Mutating a minibinder against the toxin RelE

The target was the addiction module toxin RelE from Candidatus Staskawiczbacteria.

Target sequence: MKILFNKRFDKTFKKMPLKLRIKFYQQIELFQENPTNQQLNNHALSGQYFGYRSIDVSGDVRAIFKETDINTVRFMDIGTHSQLYG

Starting binder: SLVERAEERLLEMMEEELPGDRILSVNIEVDVDEDDDLVLVEVTAYVDVEVLDDDGNVLREERKRILVGLYVDLSSGESEFYMFIDDDDDDQ

Structure prediction before any mutation:
């Protein structure tokens, strides 16, 4: 599984608290092992994020990604529910 | 040190994962963050390589990004490595 990061994701991620950044890396490890792991809550989005998917990071923090090629995904943004959808 | 461990792992990843193309430069960024007993070390290599044609002319340069992360919980002594390999692609 190849995982890529959008520049916007990188900028937002670097500003997040240490515990959230560590938790994201833990979730990515699960994602690389099995993207359907129930702890990820991996699901398709609708509305303004049609064509994108979400995984849970911690609490109400989500990471938004899209599938770009076979076995390749690109993370686009990360934030709380209100930061992403509000 | 934690930084040295992460850097050593990064260098191993570079040797294992980069193509055999001509390496032009390596730029390594180190980012260390601490809060209470948690430490996160991120070491990122931006590696520029040349892509050559059959005559040895440079067609283009490519940049690759290799990231190695190490976190440590000093209170428990737990630690884990994270490793990614990524193209430095800003396409949307």
């Amino acid at each position: 599984m190849k995982i890529l990061f959008n520049k916007r994701f990188d900028k937002t991620f670097k500003k997040m608290p240490l515990k959230l950044r560590i938790k994201f890396y833990q979730q990515i490890e699960l994602f690389q092992e099995n993207p359907t792991n129930q702890q990820l809550n991996n699901h398709a989005l609708s509305g303004q994020y049609f064509g994108y998917r979400s995984i849970d990071v911690s609490g109400d923090v989500r990471a938004i990604f899209k599938e770009t090629d076979i076995n390749t995904v690109r993370f686009m943004d990360i934030g709380t529910h209100s930061q992403l959808y509000g | 040190s934690l930084v040295e461990r992460a850097e050593e792992r990064l260098l191993e990843m570079m040797e294992e994962e980069l193509p055999g193309d001509r390496i032009l430069s390596v730029n390594i960024e180190v980012d260390v963050d601490e809060d209470d007993d948690l430490v996160l070390v991120e070491v990122t290599a931006y590696v520029d390589v040349e892509v050559l044609d059959d005559d040895g002319n440079v067609l283009r340069e490519e940049r690759k990004r290799i990231l190695v992360g190490l976190y440590v919980d000093l209170s428990s002594g737990e630690s884990e490595f994270y490793m990614f390999i990524d193209d430095d692609d800003d396409d949307q």

Every structure and outcome here reflects a prediction model's view of the interface, not a laboratory measurement.

Step 1. L40E, E80R and D87P were tried together. Binder L40 had rested against target L18 and R21, E80 lay near the like-charged target E29, and D87 formed a salt bridge with target K2. The predicted verdict was a loss, so the starting design remained the incumbent. No reliable complex emerged. Charging a hydrophobic contact or putting proline in a strand could each have hurt.

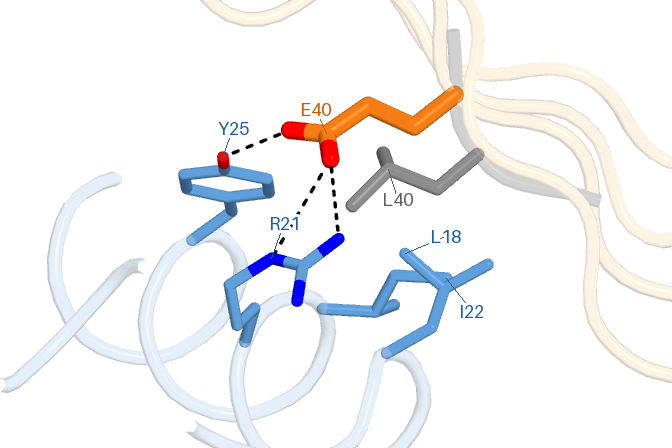
L40E near target L18, R21, I22 and Y25, with the old side chain gray, the new one orange and target residues blue. Only one of the repeated predictions is pictured each time, with dashes for its possible hydrogen bonds; the text counts only contacts that most of the models share.

Step 2. D33Y replaced a first-strand aspartate that touched target L18 and formed a salt bridge with target R21. The model expected binding to rise sharply, and the variant became the incumbent. Y33 lay against both residues, while binder D35 paired with target K19 and binder Y82 reached target I22. A broad ring probably covered the leucine and arginine well enough to outweigh the lost charge pair.

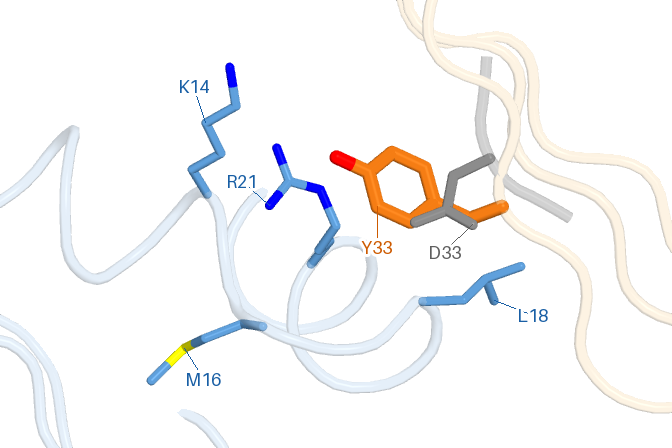
D33Y near target K14, M16, L18 and R21.

Step 3. E34Q neutralized the next residue, which only grazed target L18. The variant was predicted to be a far weaker binder than the incumbent and was dropped. The model could not settle on a placement, which so faint a contact did not explain.

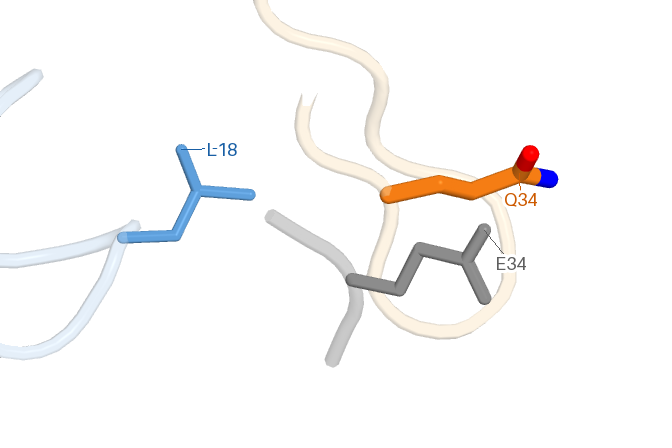
E34Q near target L18.

Step 4. Q92H changed the binder's last residue, which leaned on target N6 and hydrogen-bonded to it. In the prediction, this variant bound about as tightly as the incumbent, which stayed. H92 merely brushed target N6 and R74, suggesting that the terminal hydrogen bond contributed little.

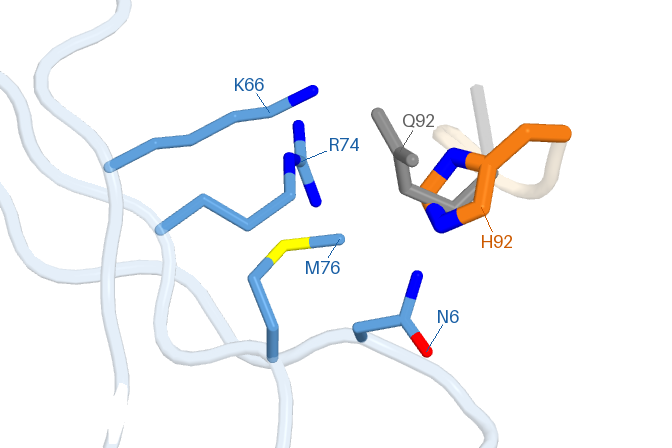
Q92H near target N6, K66, R74 and M76.

Step 5. Y33D, M83P and F84I came together. Y33 had covered target L18 and R21, M83 had no steady partner, and F84 lay against target Y25. With these mutations, the modelled hold loosened greatly, and none was kept. D33 regained the R21 salt bridge, P83 grazed target Q32, and I84 shifted to target F5. Losing two aromatic rings and interrupting a strand with proline were all plausible causes.

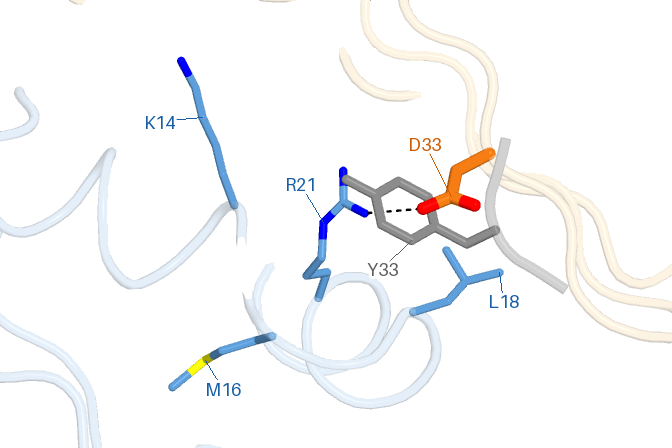
Y33D near target K14, M16, L18 and R21.

Step 6. Y33N put a small amide in place of the ring covering target L18 and R21. It was a large predicted loss for binding, and tyrosine stayed. No dependable binding arrangement was found, perhaps because asparagine offered neither tyrosine's surface nor aspartate's charge.

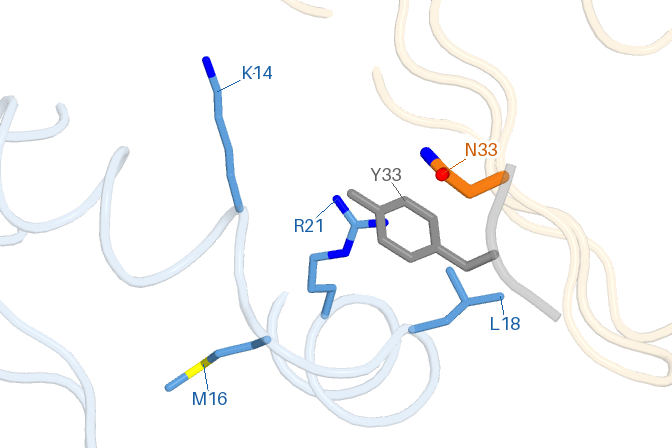
Y33N near target K14, M16, L18 and R21.

Step 7. Y33L set an aliphatic side chain at the same contact with target L18 and R21. The computed verdict was a loss, and the incumbent stood. L33 still touched both residues, and binder D31 gained a salt bridge with R21. Hydrophobicity alone seemed insufficient, perhaps because a flat ring suited the arginine better.

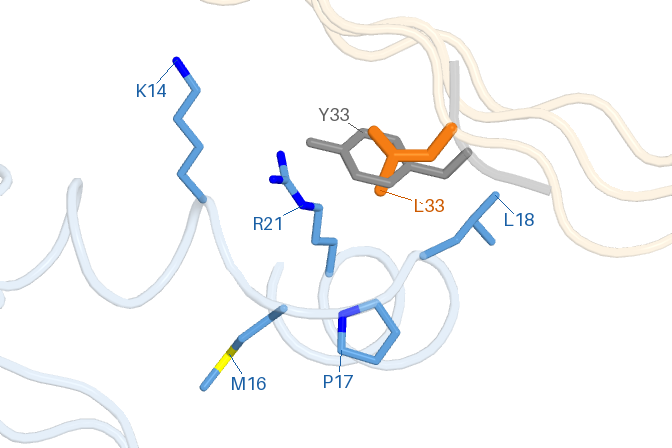
Y33L near target K14, M16, P17, L18 and R21.

Step 8. G69A, E80K and D91N were combined. G69, in the third strand, had no steady contact, E80 faced the like-charged target E29, and D91 skimmed target R74. The model expected binding to rise, and all three entered the incumbent. A69 and binder L40 now met target Y25, K80 formed a salt bridge with E29, and N91 still skimmed R74. Added packing and the change from repulsion to attraction may both have helped, but no mutation was tested alone.

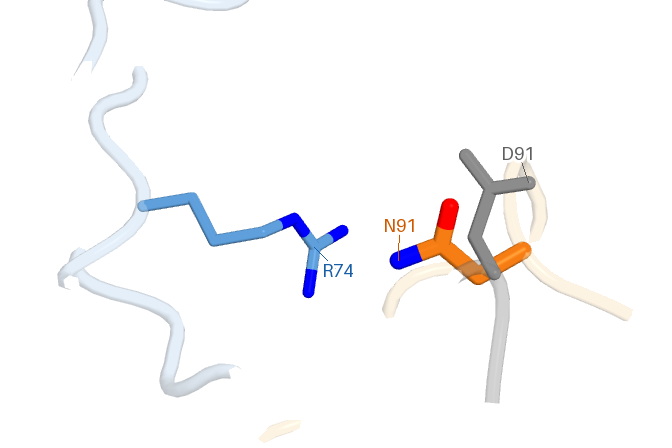
D91N near target R74.

Step 9. L38S shrank a second-strand residue that pressed against target L18 and K19. The variant was predicted to be a stronger binder and became the incumbent. S38 only brushed target L18 and I22, while binder D35 settled against L18 and binder Q92 against target R74, although two salt bridges elsewhere disappeared. The smaller side chain may have let its neighbors seat more closely.

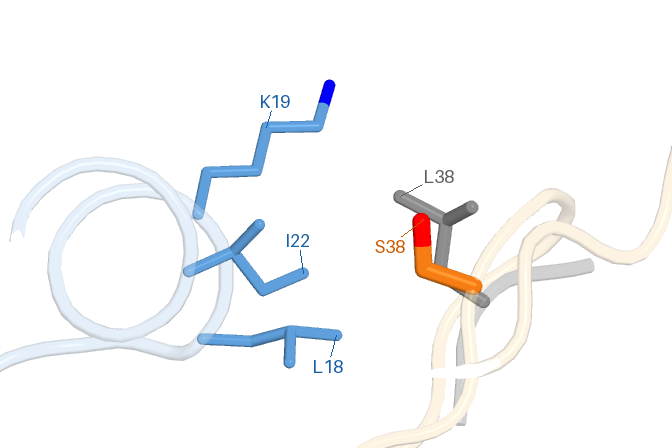
L38S near target L18, K19 and I22.

Step 10. L11E, Y33D and F84I were applied together. Helical L11 had no steady target contact, Y33 covered target L18 and R21, and F84 nestled among target F5, Y25 and I28. The modelled variant bound less tightly and was discarded. E11 made no steady contact either, D33 paired with R21, and I84 kept all three partners. Given step 2, losing Y33 was a likely contributor, leaving the effect of I84 uncertain.

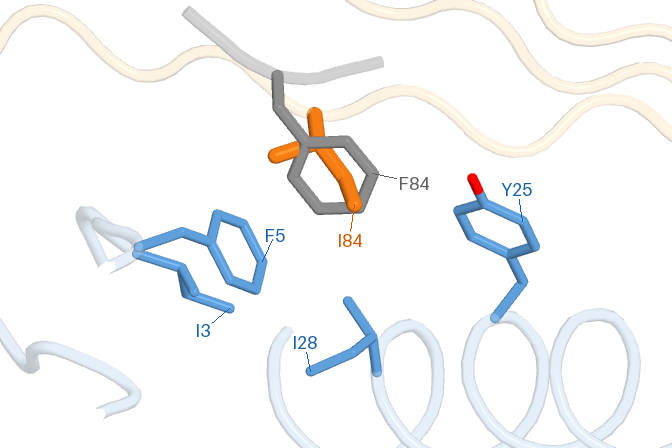
F84I near target I3, F5, Y25 and I28.

Step 11. D35E lengthened an acidic side chain that rested on target L18. With it present, the predicted hold loosened, so aspartate stayed. E35 reached both L18 and target K19, but binder L40 lost target Y25 and binder F84 lost target F5. The extra length may have nudged the sheet away from these aromatic residues.

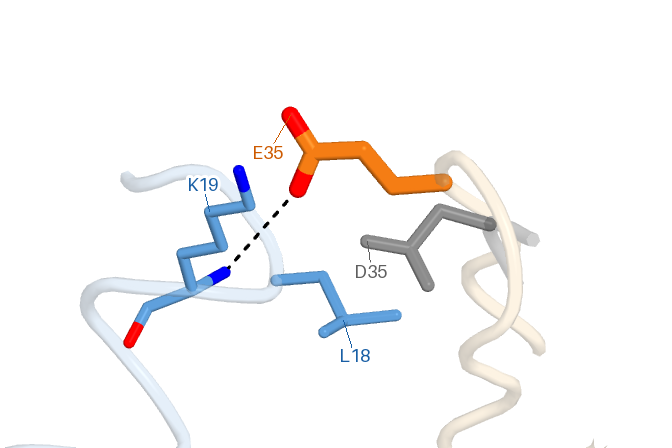
D35E near target L18 and K19.

Step 12. D35E was next joined by M83F and D88Y. D35 had touched target L18, while M83 and D88 had no steady partners. The set was a predicted loss for binding and was not kept. The new rings only skimmed the target, F83 at Q32 and Y88 at D10. The contacts lost in step 11 vanished again, as did binder D86's hydrogen bond to the target F5 backbone, so the rings apparently could not offset E35.

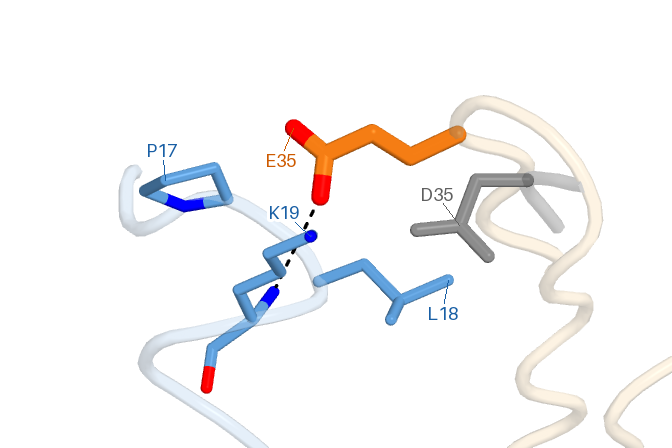
D35E near target P17, L18 and K19.

Step 13. R65A truncated a third-strand arginine that formed a salt bridge with target D10. The predicted verdict was a loss, and arginine stayed. A65 made no steady contact, and binder D86 now lay close to the like-charged D10. R65 had probably both attracted D10 and buffered the binder's nearby negative charge.

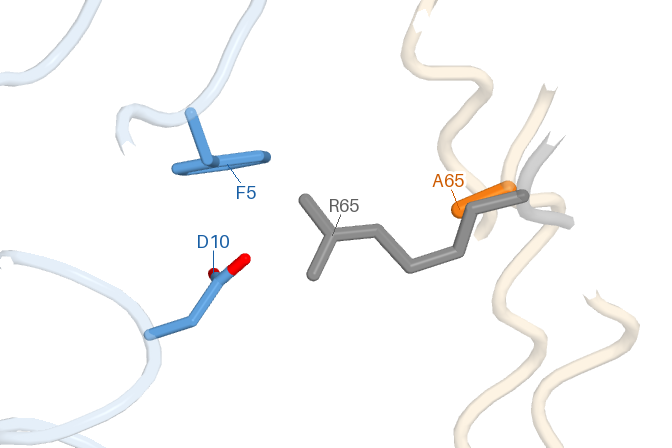
R65A near target F5 and D10.

Step 14. Y33D, E34Q and S38L were combined. Y33 had covered target L18 and R21, E34 grazed L18, and S38 brushed L18 and target I22. The model expected binding to fall, and the incumbent stood. D33 paired with R21, Q34 still grazed L18, and L38 met target K19 and I22, while binder D35 lost L18. Undoing two earlier gains plausibly explained the result. Unlike in step 3, a complex containing Q34 could be modelled.

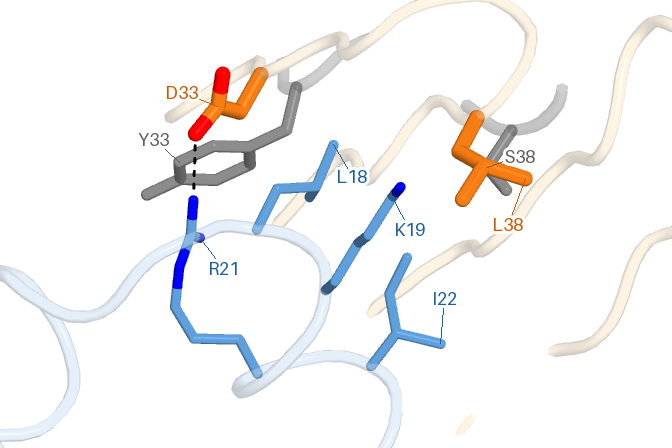
Y33D and S38L near target L18, K19, R21 and I22.

Step 15. E42A, F84Y and D90Q came together. E42 had formed a salt bridge with target R21 and a hydrogen bond with target Y25, F84 sat among target F5, Y25 and I28, and D90 paired with target K7. The variant was predicted to be a weaker binder and was dropped. Y84 kept its partners, but A42 and Q90 made only glancing contact with R21 and K7. The two lost salt bridges probably outweighed new polar contacts with target K14 and R21.

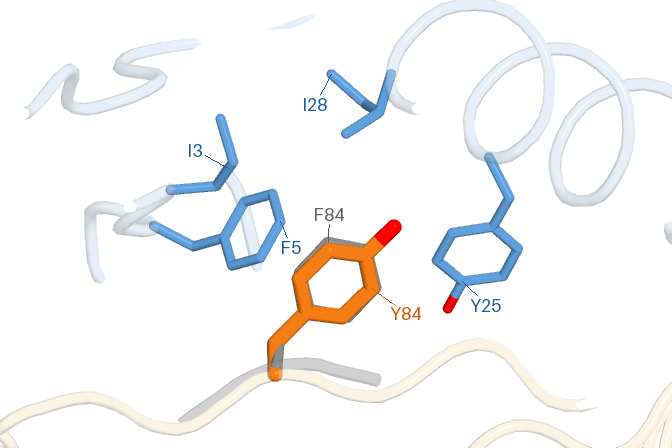
F84Y near target I3, F5, Y25 and I28.

Step 16. E42W put a bulky ring in place of the glutamate linking target R21 and Y25. The variant was computed to bind far less tightly, and glutamate stayed. No convincing complex emerged. Like alanine, tryptophan could not form the salt bridge, and it may also have crowded the site.

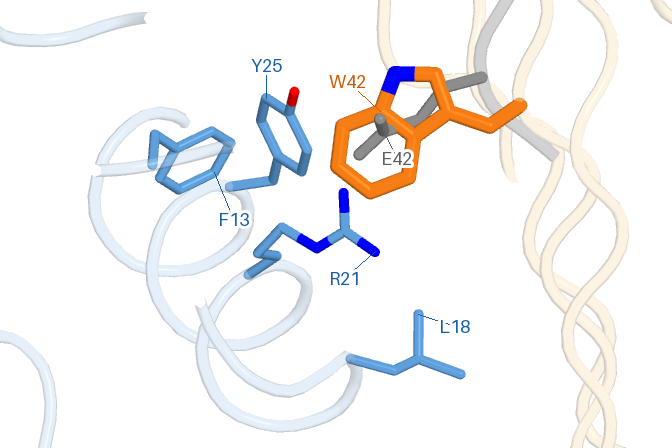
E42W near target F13, L18, R21 and Y25.

The best design was the incumbent from step 9, carrying D33Y, L38S, G69A, E80K and D91N. Its interface was modelled with confidence, and its predicted binding was far better than the starting design's.

Final binder: SLVERAEERLLEMMEEELPGDRILSVNIEVDVYEDDDSVLVEVTAYVDVEVLDDDGNVLREERKRILVALYVDLSSGESKFYMFIDDDDDNQ

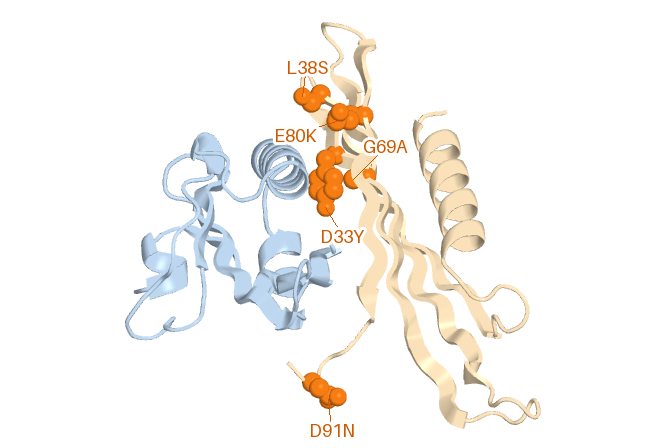
The final complex, with the target pale blue, the binder pale orange and side chains that differ from the start as orange spheres.

Overall, the predictions favored a binder sheet laid against the target helix bearing L18, R21, I22 and Y25. Binder position 33 did best with tyrosine over L18 and R21, and nearby positions preferred short side chains, aspartate at 35 and serine at 38. Binder L40, L67, A69, Y82 and F84 supplied nonpolar surface around target Y25, with F84 also reaching target F5 and I28, and Y71 covered target I22.

Complementary charges framed this patch: binder E42 with target R21, R65 with target D10, K80 with target E29 and D90 with target K7. Single mutations supported the first two, while the others were changed only in combinations. The predictions argued against replacing Y33, lengthening D35, neutralizing E34 or removing the charge at 42 or 65. Strand prolines and a charge at 40 appeared only in losing combinations, so the case against them was less certain.